The starting design is a 93-residue helical minibinder set against the flagellar transcriptional regulator FlhD from Ralstonia pickettii. All the structures and binding effects described here are computed, and none has been measured.

Target sequence: MDTQDIVSEISELNLTYLMLAQQMLAKDRDAALFRLGISEELADILLTMSPAQIVKLASTNMMLCRFRFDDHAILGLVTQPHRDKGLQQSQMSILLARQAVEQIS

Starting binder: SNDGDGGSTIEKAFEAMQKDLVSEYLAEAQKAETEEEILEILEENGVDKQLVKDSLKDKRIYLRVAKKEGEDDFAKIYKEKIEFLEKAIELLN

This is the structural model for those sequences.
């Protein structure tokens, strides 16, 4: 994979992320803030952006989403030894739920 | 005029996104063991009182939603972050 292919894939991921974020915000703003981990200021900007503006923003050479390091304790919750067994079962449940979500869409 | 339809909004979006670095510095400061270390981390990384207040507003929303949606582990995390941010605001007088 060369540099141009990587940049193209970054833009596609950014576009998918921004479109999902905009849909989440339109449906339930506060829930979207929590799930996305973004500020009210960014959320309000994203919600007002046109499709053309979303595409332009997504076309940057940089990943727009970042790890939520301000929620570093969240990583501790999922990596604790006693949660590893629950995480495996939860991961299996998520995989099975993915098939059900596809049937809904 | 018409020149604000794409450039200004996108520029504001980038500006708001860059504030996320503040959250990383705040998480680092939350792990500090002394008030002097907290201030050192915040001041060295340019985190002023207003940026801490902005983060506090966001975390209060996250806590409210986490409680509403039954995400008790996340609610504990955000309650602790809120307590830290309130302390950081007092220290940054």
């Amino acid at each position: 994979m060369d540099t141009q292919d990587i940049v193209s894939e970054i833009s596609e991921l950014n576009l998918t992320y921004l479109m999902l974020a905009q849909q989440m915000l339109a449906k339930d703003r506060d829930a979207a803030l929590f799930r996305l981990g973004i500020s009210e200021e960014l959320a309000d900007i994203l919600l007002t952006m046109s499709p053309a503006q979303i595409v332009k923003l997504a076309s940057t050479n940089m990943m727009l989403c970042r790890f939520r390091f301000d929620d570093h304790a969240i990583l501790g919750l999922v990596t604790q030894p006693h949660r590893d067994k629950g995480l495996q079962q939860s991961q299996m449940s998520i995989l099975l739920a993915r098939q059900a979500v596809e049937q809904i869409s | 005029s018409n020149d604000g339809d794409g450039g200004s909004t996108i520029e504001k979006a980038f500006e708001a996104m860059q504030k996320d670095l503040v959250s990383e510095y705040l998480a680092e400061a939350q792990k500090a063991e002394t008030e002097e270390e907290i201030l050192e981390i915040l001041e060295e990384n340019g985190v002023d009182k207003q940026l801490v207040k902005d983060s506090l507003k966001d975390k209060r929303i996250y806590l409210r939603v986490a409680k509403k949606e039954g995400e008790d582990d996340f609610a504990k995390i955000y309650k602790e972050k809120i307590e830290f941010l309130e302390k950081a605001i007092e220290l940054l007088n």

The binder's helix 1 lays Thr9, Ile10, Phe14, Ala16 and Met17 along a hydrophobic patch that includes the target's Leu42, Met49, Leu57 and Leu64. From helices 3 and 4, Tyr62, Val65, Ala66, Phe74 and Tyr78 gather around the target's Phe34. Salt bridges to the target's Asp30, Arg35, Glu41 and Arg66 supplement this packing. Each candidate is made from the template, meaning the best design so far, and is compared with it.

The first candidate carries T9I and K31E, and the prediction is a gain in affinity. Thr9 rests on the target's Met49, while Ile9 reaches Ile45 as well. Isoleucine keeps threonine's branched shape but replaces its hydroxyl with hydrocarbon, which plausibly suits these nonpolar neighbours. Farther along helix 1, Glu31 hydrogen-bonds to the target's His72, which lysine only grazes. Either change could be responsible, and both enter the template.

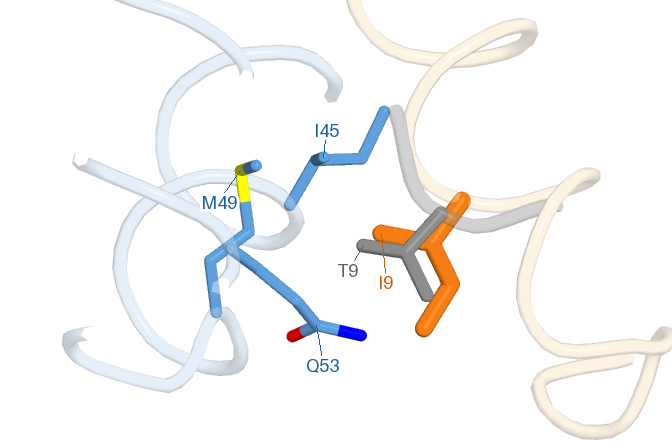
T9I beside the target's Ile45, Met49 and Gln53, with the old side chain gray, the new one orange and target residues blue. Only one of the repeated predictions is pictured each time, with dashes for its possible hydrogen bonds; only those that persist from model to model count as bonds in the text.

Relative to this template, I9S, D20N, R64K and E69N make a poorer predicted binder. Small, polar Ser9 gives up the packing on the target's Ile45 and Met49, and neutral Asn69 loses the salt bridge to its Arg35. These are the likeliest costs, since Lys64 still pairs with the target's Asp30 and binder position 20 makes little contact either way. The template stays.

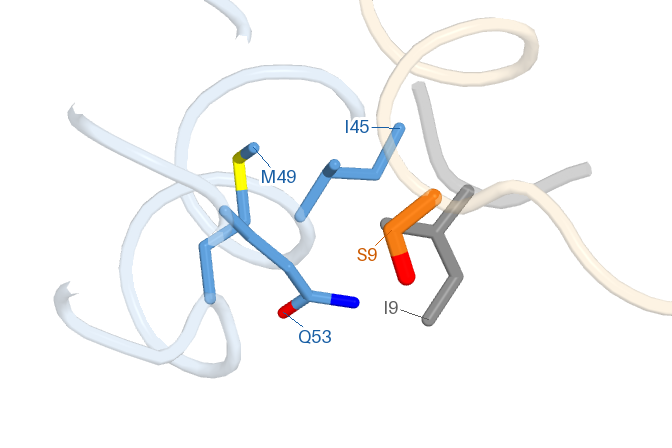
I9S with the target's Ile45, Met49 and Gln53.

Next come K12R, D20E, K49L and F74W, and computed affinity improves. Glu20, one methylene longer than aspartate, packs against the target's Ile38 and Leu42 and hydrogen-bonds to the side chain and backbone of its Ser39. Trp74 keeps phenylalanine's contacts with the target's Phe34 and Leu77, and its larger ring also meets Ile74. The binder's Arg12 and Leu49 make little or no contact, so positions 20 and 74 are the more plausible contributors, though neither is tested alone. All four mutations are carried forward.

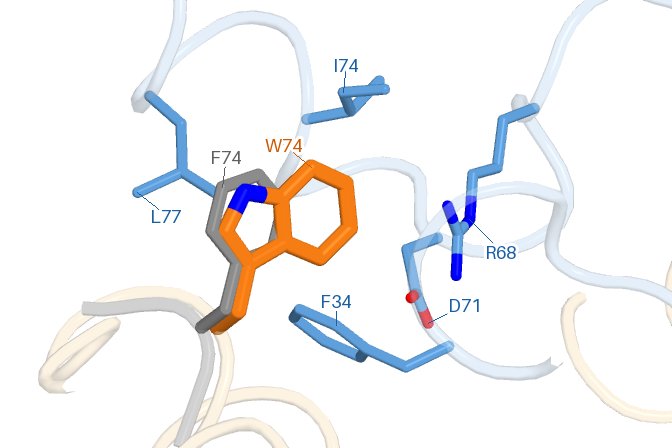
F74W among the target's Phe34, Arg68, Asp71, Ile74 and Leu77.

D72E with W74D renders the binder far less sticky in the model, and no reliable bound arrangement emerges. In the template, Asp72 has no lasting contact, whereas Trp74 covers the target's Phe34, Ile74 and Leu77. A short, charged aspartate probably cannot stand in for that broad nonpolar ring. The pair is dropped.

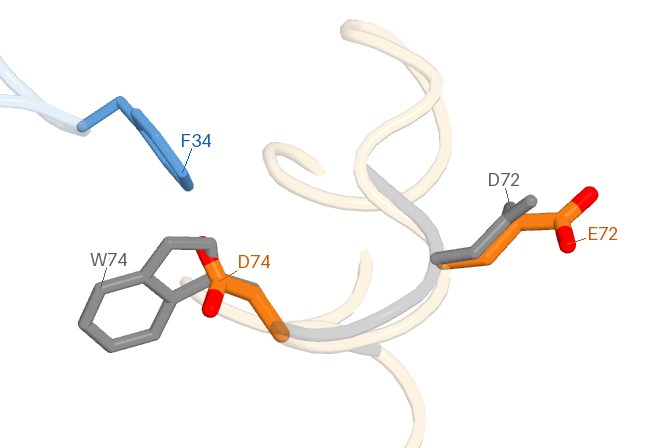
W74D and D72E near the target's Phe34, with the old binder laid onto the new pose.

The candidate with R64Y and V65L shows much poorer predicted binding and is discarded. It cannot be placed on the target with confidence, so the only clues are the old contacts. Tyrosine lacks the charge that pairs Arg64 with the target's Asp30, and leucine may be too long for the spot Val65 fills against the target's Asp30, Ala31 and Phe34.

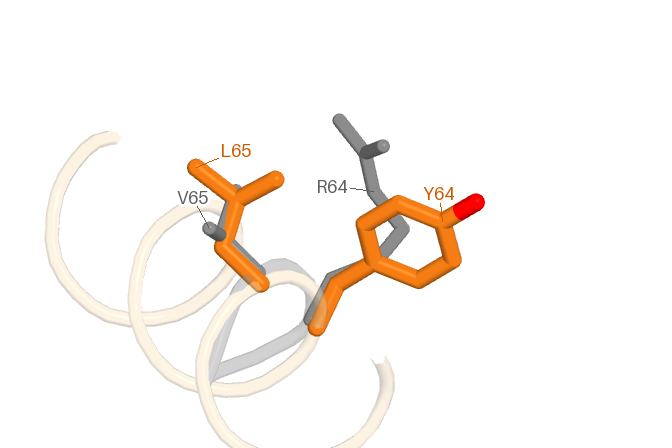
V65L and R64Y with the old binder laid onto the new pose and no target residue near enough to draw.

If F14S, L21E, K57R and W74P are built in, the target is expected to find the binder a far looser partner. The model settles on no dependable pose. Serine removes the ring that lies on the target's Leu57, while proline removes the tryptophan from its Phe34 and may distort binder helix 4, having no backbone NH to donate. The four effects cannot be separated, and none of the mutations is kept.

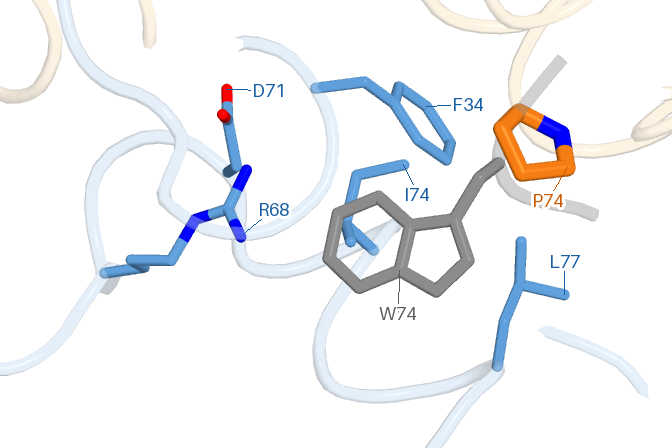
W74P with the target's Phe34, Arg68, Asp71, Ile74 and Leu77.

Combining L21A and Y62I gives a large loss of predicted affinity. Tyr62 spans the target's Leu33, Phe34 and Gly37 and hydrogen-bonds to the backbone of Ile38. Isoleucine, with neither ring nor hydroxyl, retains only Phe34. Ala21 loses merely a glancing contact with the target's Arg66, so the tyrosine is probably the greater sacrifice. The template is unchanged.

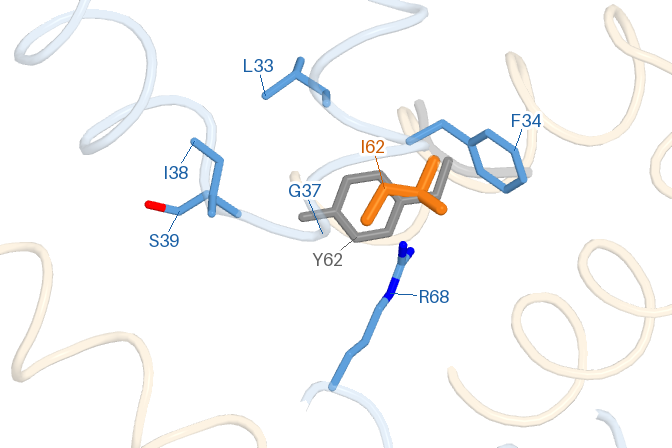
Y62I beside the target's Leu33, Phe34, Gly37 and Ile38.

Compared with the template, S23L and A66E make a much poorer binder in the prediction, with no trustworthy pose. Ser23 has no steady partner, but Ala66 sits directly against the target's Phe34. Glutamate there would likely push both bulk and charge into a snug nonpolar site. This candidate is set aside.

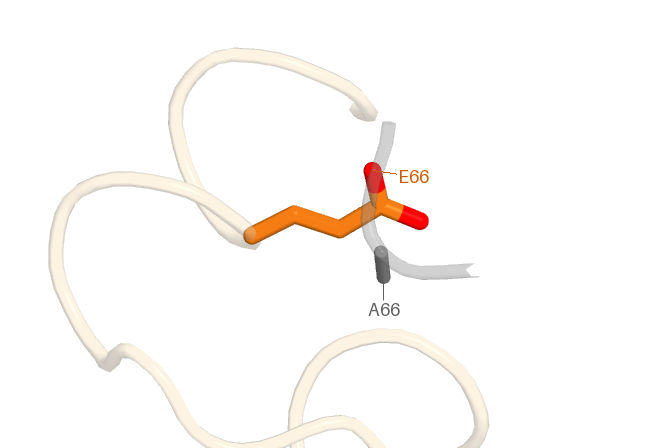
A66E with the old binder laid onto the new pose and no target residue within drawing range.

With I9N, K57H, Y62Q and A66W, modelled affinity worsens sharply and the binder's placement becomes uncertain. Polar amides replace the packing side chains of Ile9 and Tyr62, and histidine is unlikely to preserve Lys57's salt bridge to the target's Glu40. Tryptophan at 66 may crowd the target's Phe34. Any of these could contribute, and all are dropped.

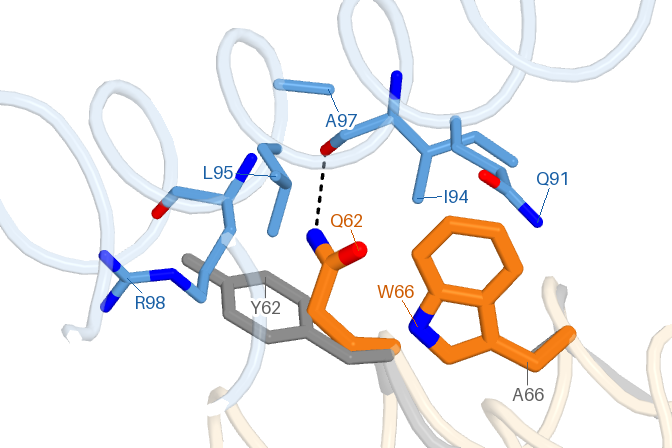
Y62Q and A66W near the target's Gln91, Ile94, Leu95, Ala97 and Arg98, with the old binder laid onto the new pose.

M17F and Y78K are predicted to leave the binder far less sticky. Phe17 keeps the target's Leu42 and Leu64 and adds its Tyr17 and Leu18, but loses Leu57. Tyr78 packs against the target's Phe34 and hydrogen-bonds to its Arg68; lysine gives up both and brings a positive charge near that arginine. A new salt bridge to the target's Asp71 apparently does not compensate, and the template stands.

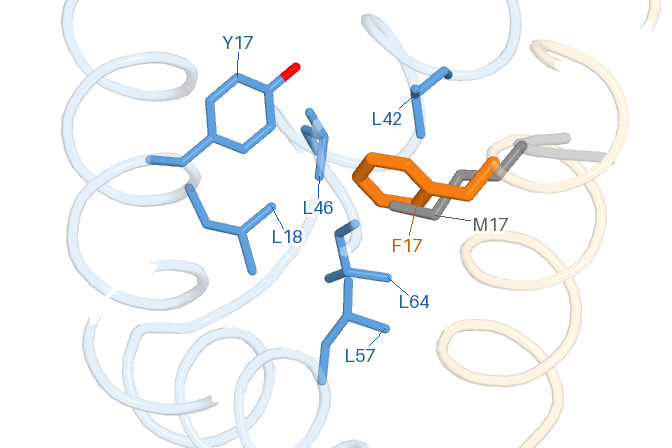
M17F among the target's Tyr17, Leu18, Leu42, Leu57 and Leu64.

The Y62W and Y78N candidate shows poorer computed binding. Trp62 covers the same target residues as tyrosine, though its hydrogen bond moves from the backbone of the target's Ile38 to that of Leu33. Asn78 scarcely reaches the target's Phe34 and loses the bond to Arg68. That makes position 78 the likelier cause, but neither mutation is retained.

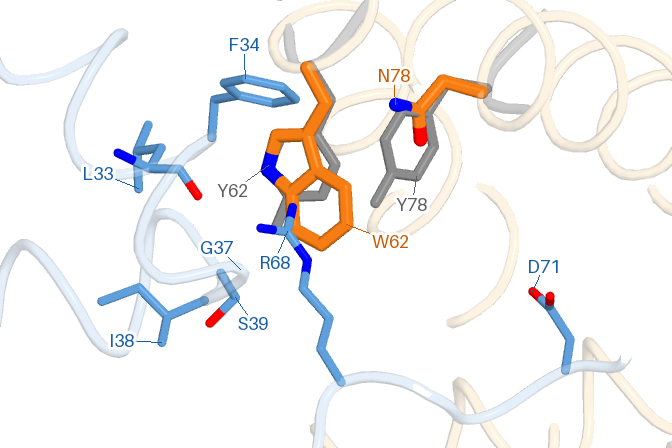
Y62W and Y78N with the target's Leu33, Phe34, Gly37, Ile38 and Arg68.

Given I10Y and R64K, the binder is expected to be about as tight a partner as before. Tyr10 extends isoleucine's contacts with the target's Gln53 and Leu57 to Met49 and Lys56, and Lys64 preserves the bridge to its Asp30. Meanwhile the binder's Ile9 loses some packing and Glu24 loses its bridge to the target's Arg66, so gains and losses may cancel. The template is not replaced.

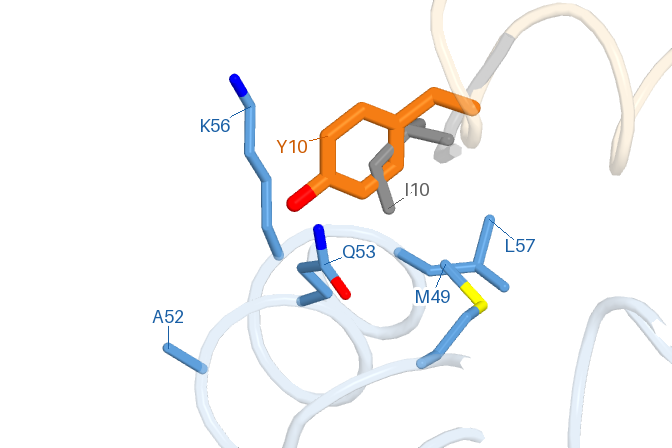
I10Y beside the target's Met49, Gln53, Lys56 and Leu57.

M17L with D58N brings a loss of predicted affinity. Flexible, unbranched Met17 touches the target's Leu42, Leu57 and Leu64, whereas leucine reaches only Leu42. Asp58 hydrogen-bonds to the backbone of the target's Glu40, while asparagine bonds to that of Ile38 and stops packing on Ser39. Both swaps look conservative, yet each alters a specific fit, and neither is kept.

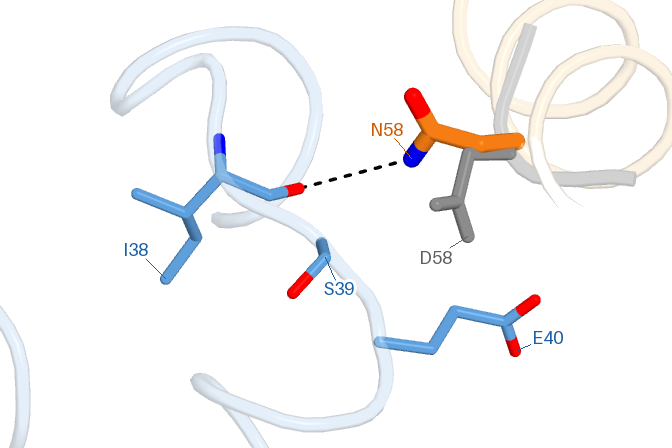
D58N with the target's Ile38, Ser39 and Glu40.

Against the template, K19R and E31Y make a better predicted binder. Arg19 forms the same salt bridge to the target's Glu41 as lysine. Glu31 has no steady contact in the current template, and neither does its replacement. The binder's Glu20 and Leu21 pick up packing on the target's Ser39 and Arg66 respectively, but the contacts do not clearly explain the gain. Both mutations join the template.

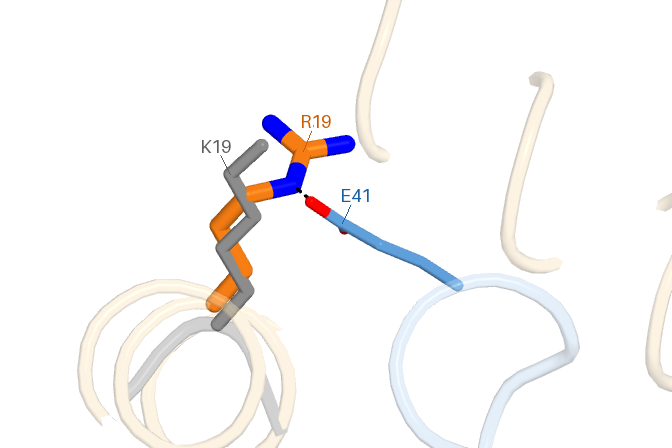
K19R with the target's Glu41.

The next candidate carries R12I, M17K, I77S and Y78D, and computed affinity falls steeply. The pose shifts, and although Ile12 packs on the target's Ile45, Met49 and Leu57, Lys17 leaves the leucine patch, where a charge would be costly to bury. Ser77 loses the target's Leu77, and Asp78 only brushes its Phe34. Stripping hydrophobic side chains from two helices probably outweighs the new packing. The candidate is rejected.

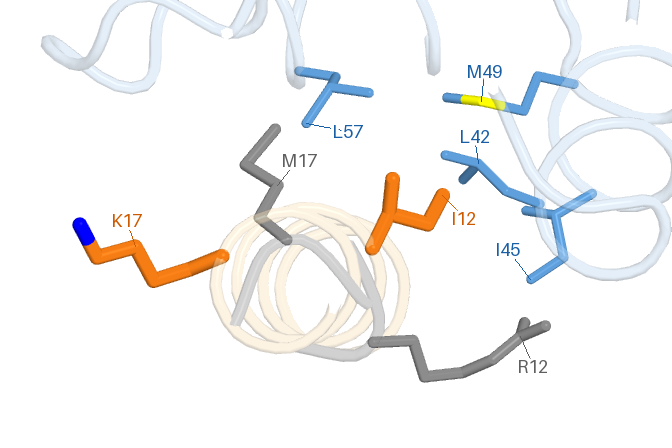
R12I and M17K near the target's Leu42, Ile45, Met49 and Leu57, with the old binder laid onto the new pose.

A16L and D58N render the modelled binder much less sticky. Leu16 adds the target's Ile45 to alanine's contacts with Glu41 and Leu42, but the binder's Glu20, a helical turn away, loses its hydrogen bonds to the target's Ser39. The extra bulk may displace it. Asn58 again trades the target's Glu40 backbone for that of Ile38, so the cost may be shared. Neither mutation goes forward.

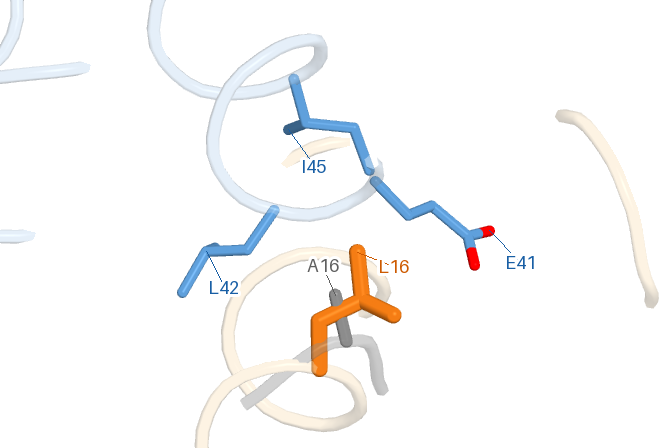
A16L against the target's Glu41, Leu42 and Ile45.

The A27E and I61H candidate shows far poorer predicted binding. Glu27 puts a negative charge near the target's Asp70, where repulsion is plausible. His61 keeps isoleucine's contacts with the target's Asp30 and Leu33 but loses Glu40, and the binder's Ile10 and Phe14 both come off the target's Leu57. The template remains as it is.

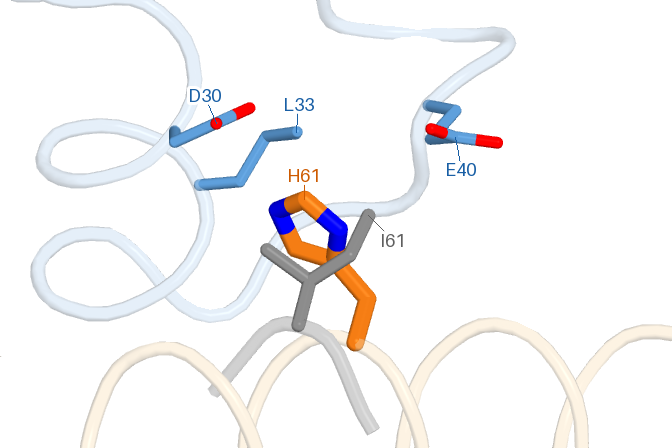
I61H beside the target's Asp30, Leu33 and Glu40.

If I10Y, A16E, D58E and E69N are introduced, the model expects a much looser partner. Glu16 hydrogen-bonds to the target's Ser39 but lies near its like-charged Glu41. Glu58 loses steady contact, and Asn69 forfeits the bridge to the target's Arg35. Tyr10 packs broadly, as it does in the earlier neutral candidate, which points toward the other three mutations. All four are discarded.

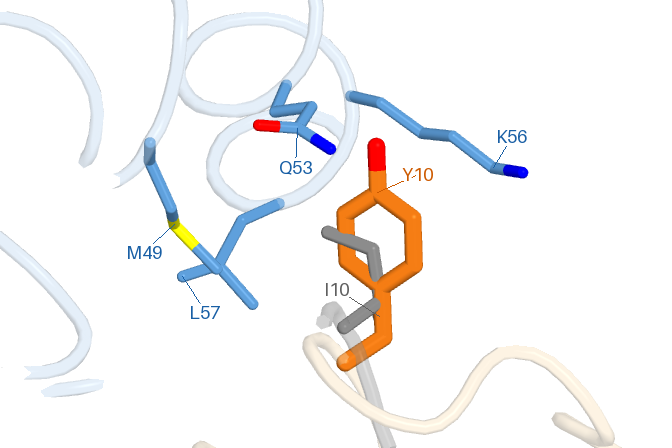
I10Y with the target's Met49, Gln53, Lys56 and Leu57.

Pairing D58E with R64K gives a loss in predicted affinity, and the pair is not adopted. Lys64 again holds the target's Asp30. Glu58 has aspartate's charge but loses the hydrogen bond to the target's Glu40 backbone and merely skims Gly37, Ile38 and Ser39. The extra methylene that seems useful at binder position 20 appears to overshoot here.

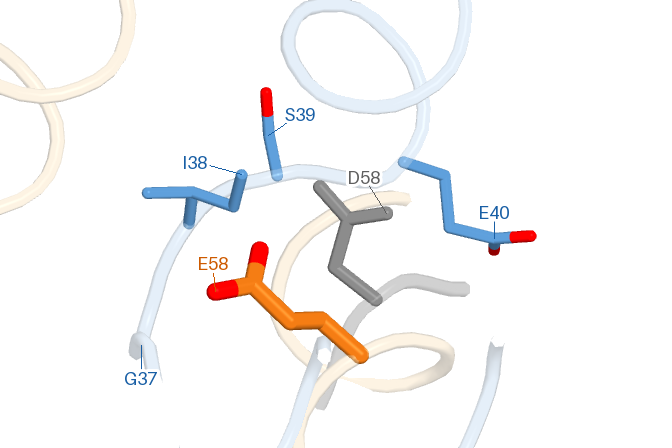
D58E beside the target's Gly37, Ile38, Ser39 and Glu40.

The best design overall is the template formed by adding K19R and E31Y. It differs from the start by T9I, K12R, K19R, D20E, K31Y, K49L and F74W, and is predicted to bind far better, with moderate confidence in the modelled interface.

Final binder: SNDGDGGSIIERAFEAMQRELVSEYLAEAQYAETEEEILEILEENGVDLQLVKDSLKDKRIYLRVAKKEGEDDWAKIYKEKIEFLEKAIELLN

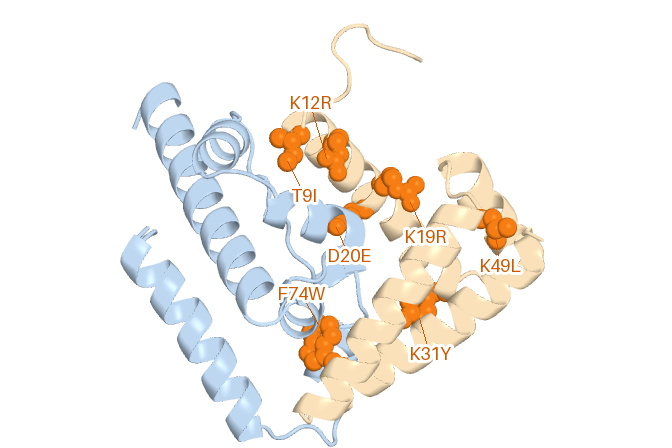
The final complex, with the target pale blue, the binder pale orange and side chains that differ from the start as orange spheres.

For FlhD, the predictions favor a binder that covers two hydrophobic sites. Around the target's Phe34, they favor aromatic side chains at binder positions 62, 74 and 78, with the tyrosines at 62 and 78 also hydrogen-bonding, and compact Val65 and Ala66 alongside. Over the target's leucine-rich patch, they favor nonpolar Ile9, Ile10 and Phe14, a small Ala16 and a flexible Met17.

Near the target's Ser39 and Glu40, reach seems to matter as well as charge, with glutamate preferred at binder position 20 and aspartate at 58. The favored charges complement the target: positive at binder positions 19, 57 and 64, and negative at 24, 69, 71 and 73. Because the mutations come in groups, these preferences are inferences. On that basis, the predictions argue against charged or small polar replacements in either hydrophobic site, bulk at 16, 65 or 66, proline in helix 4, and new like charges beside the target's Glu41, Arg68 or Asp70.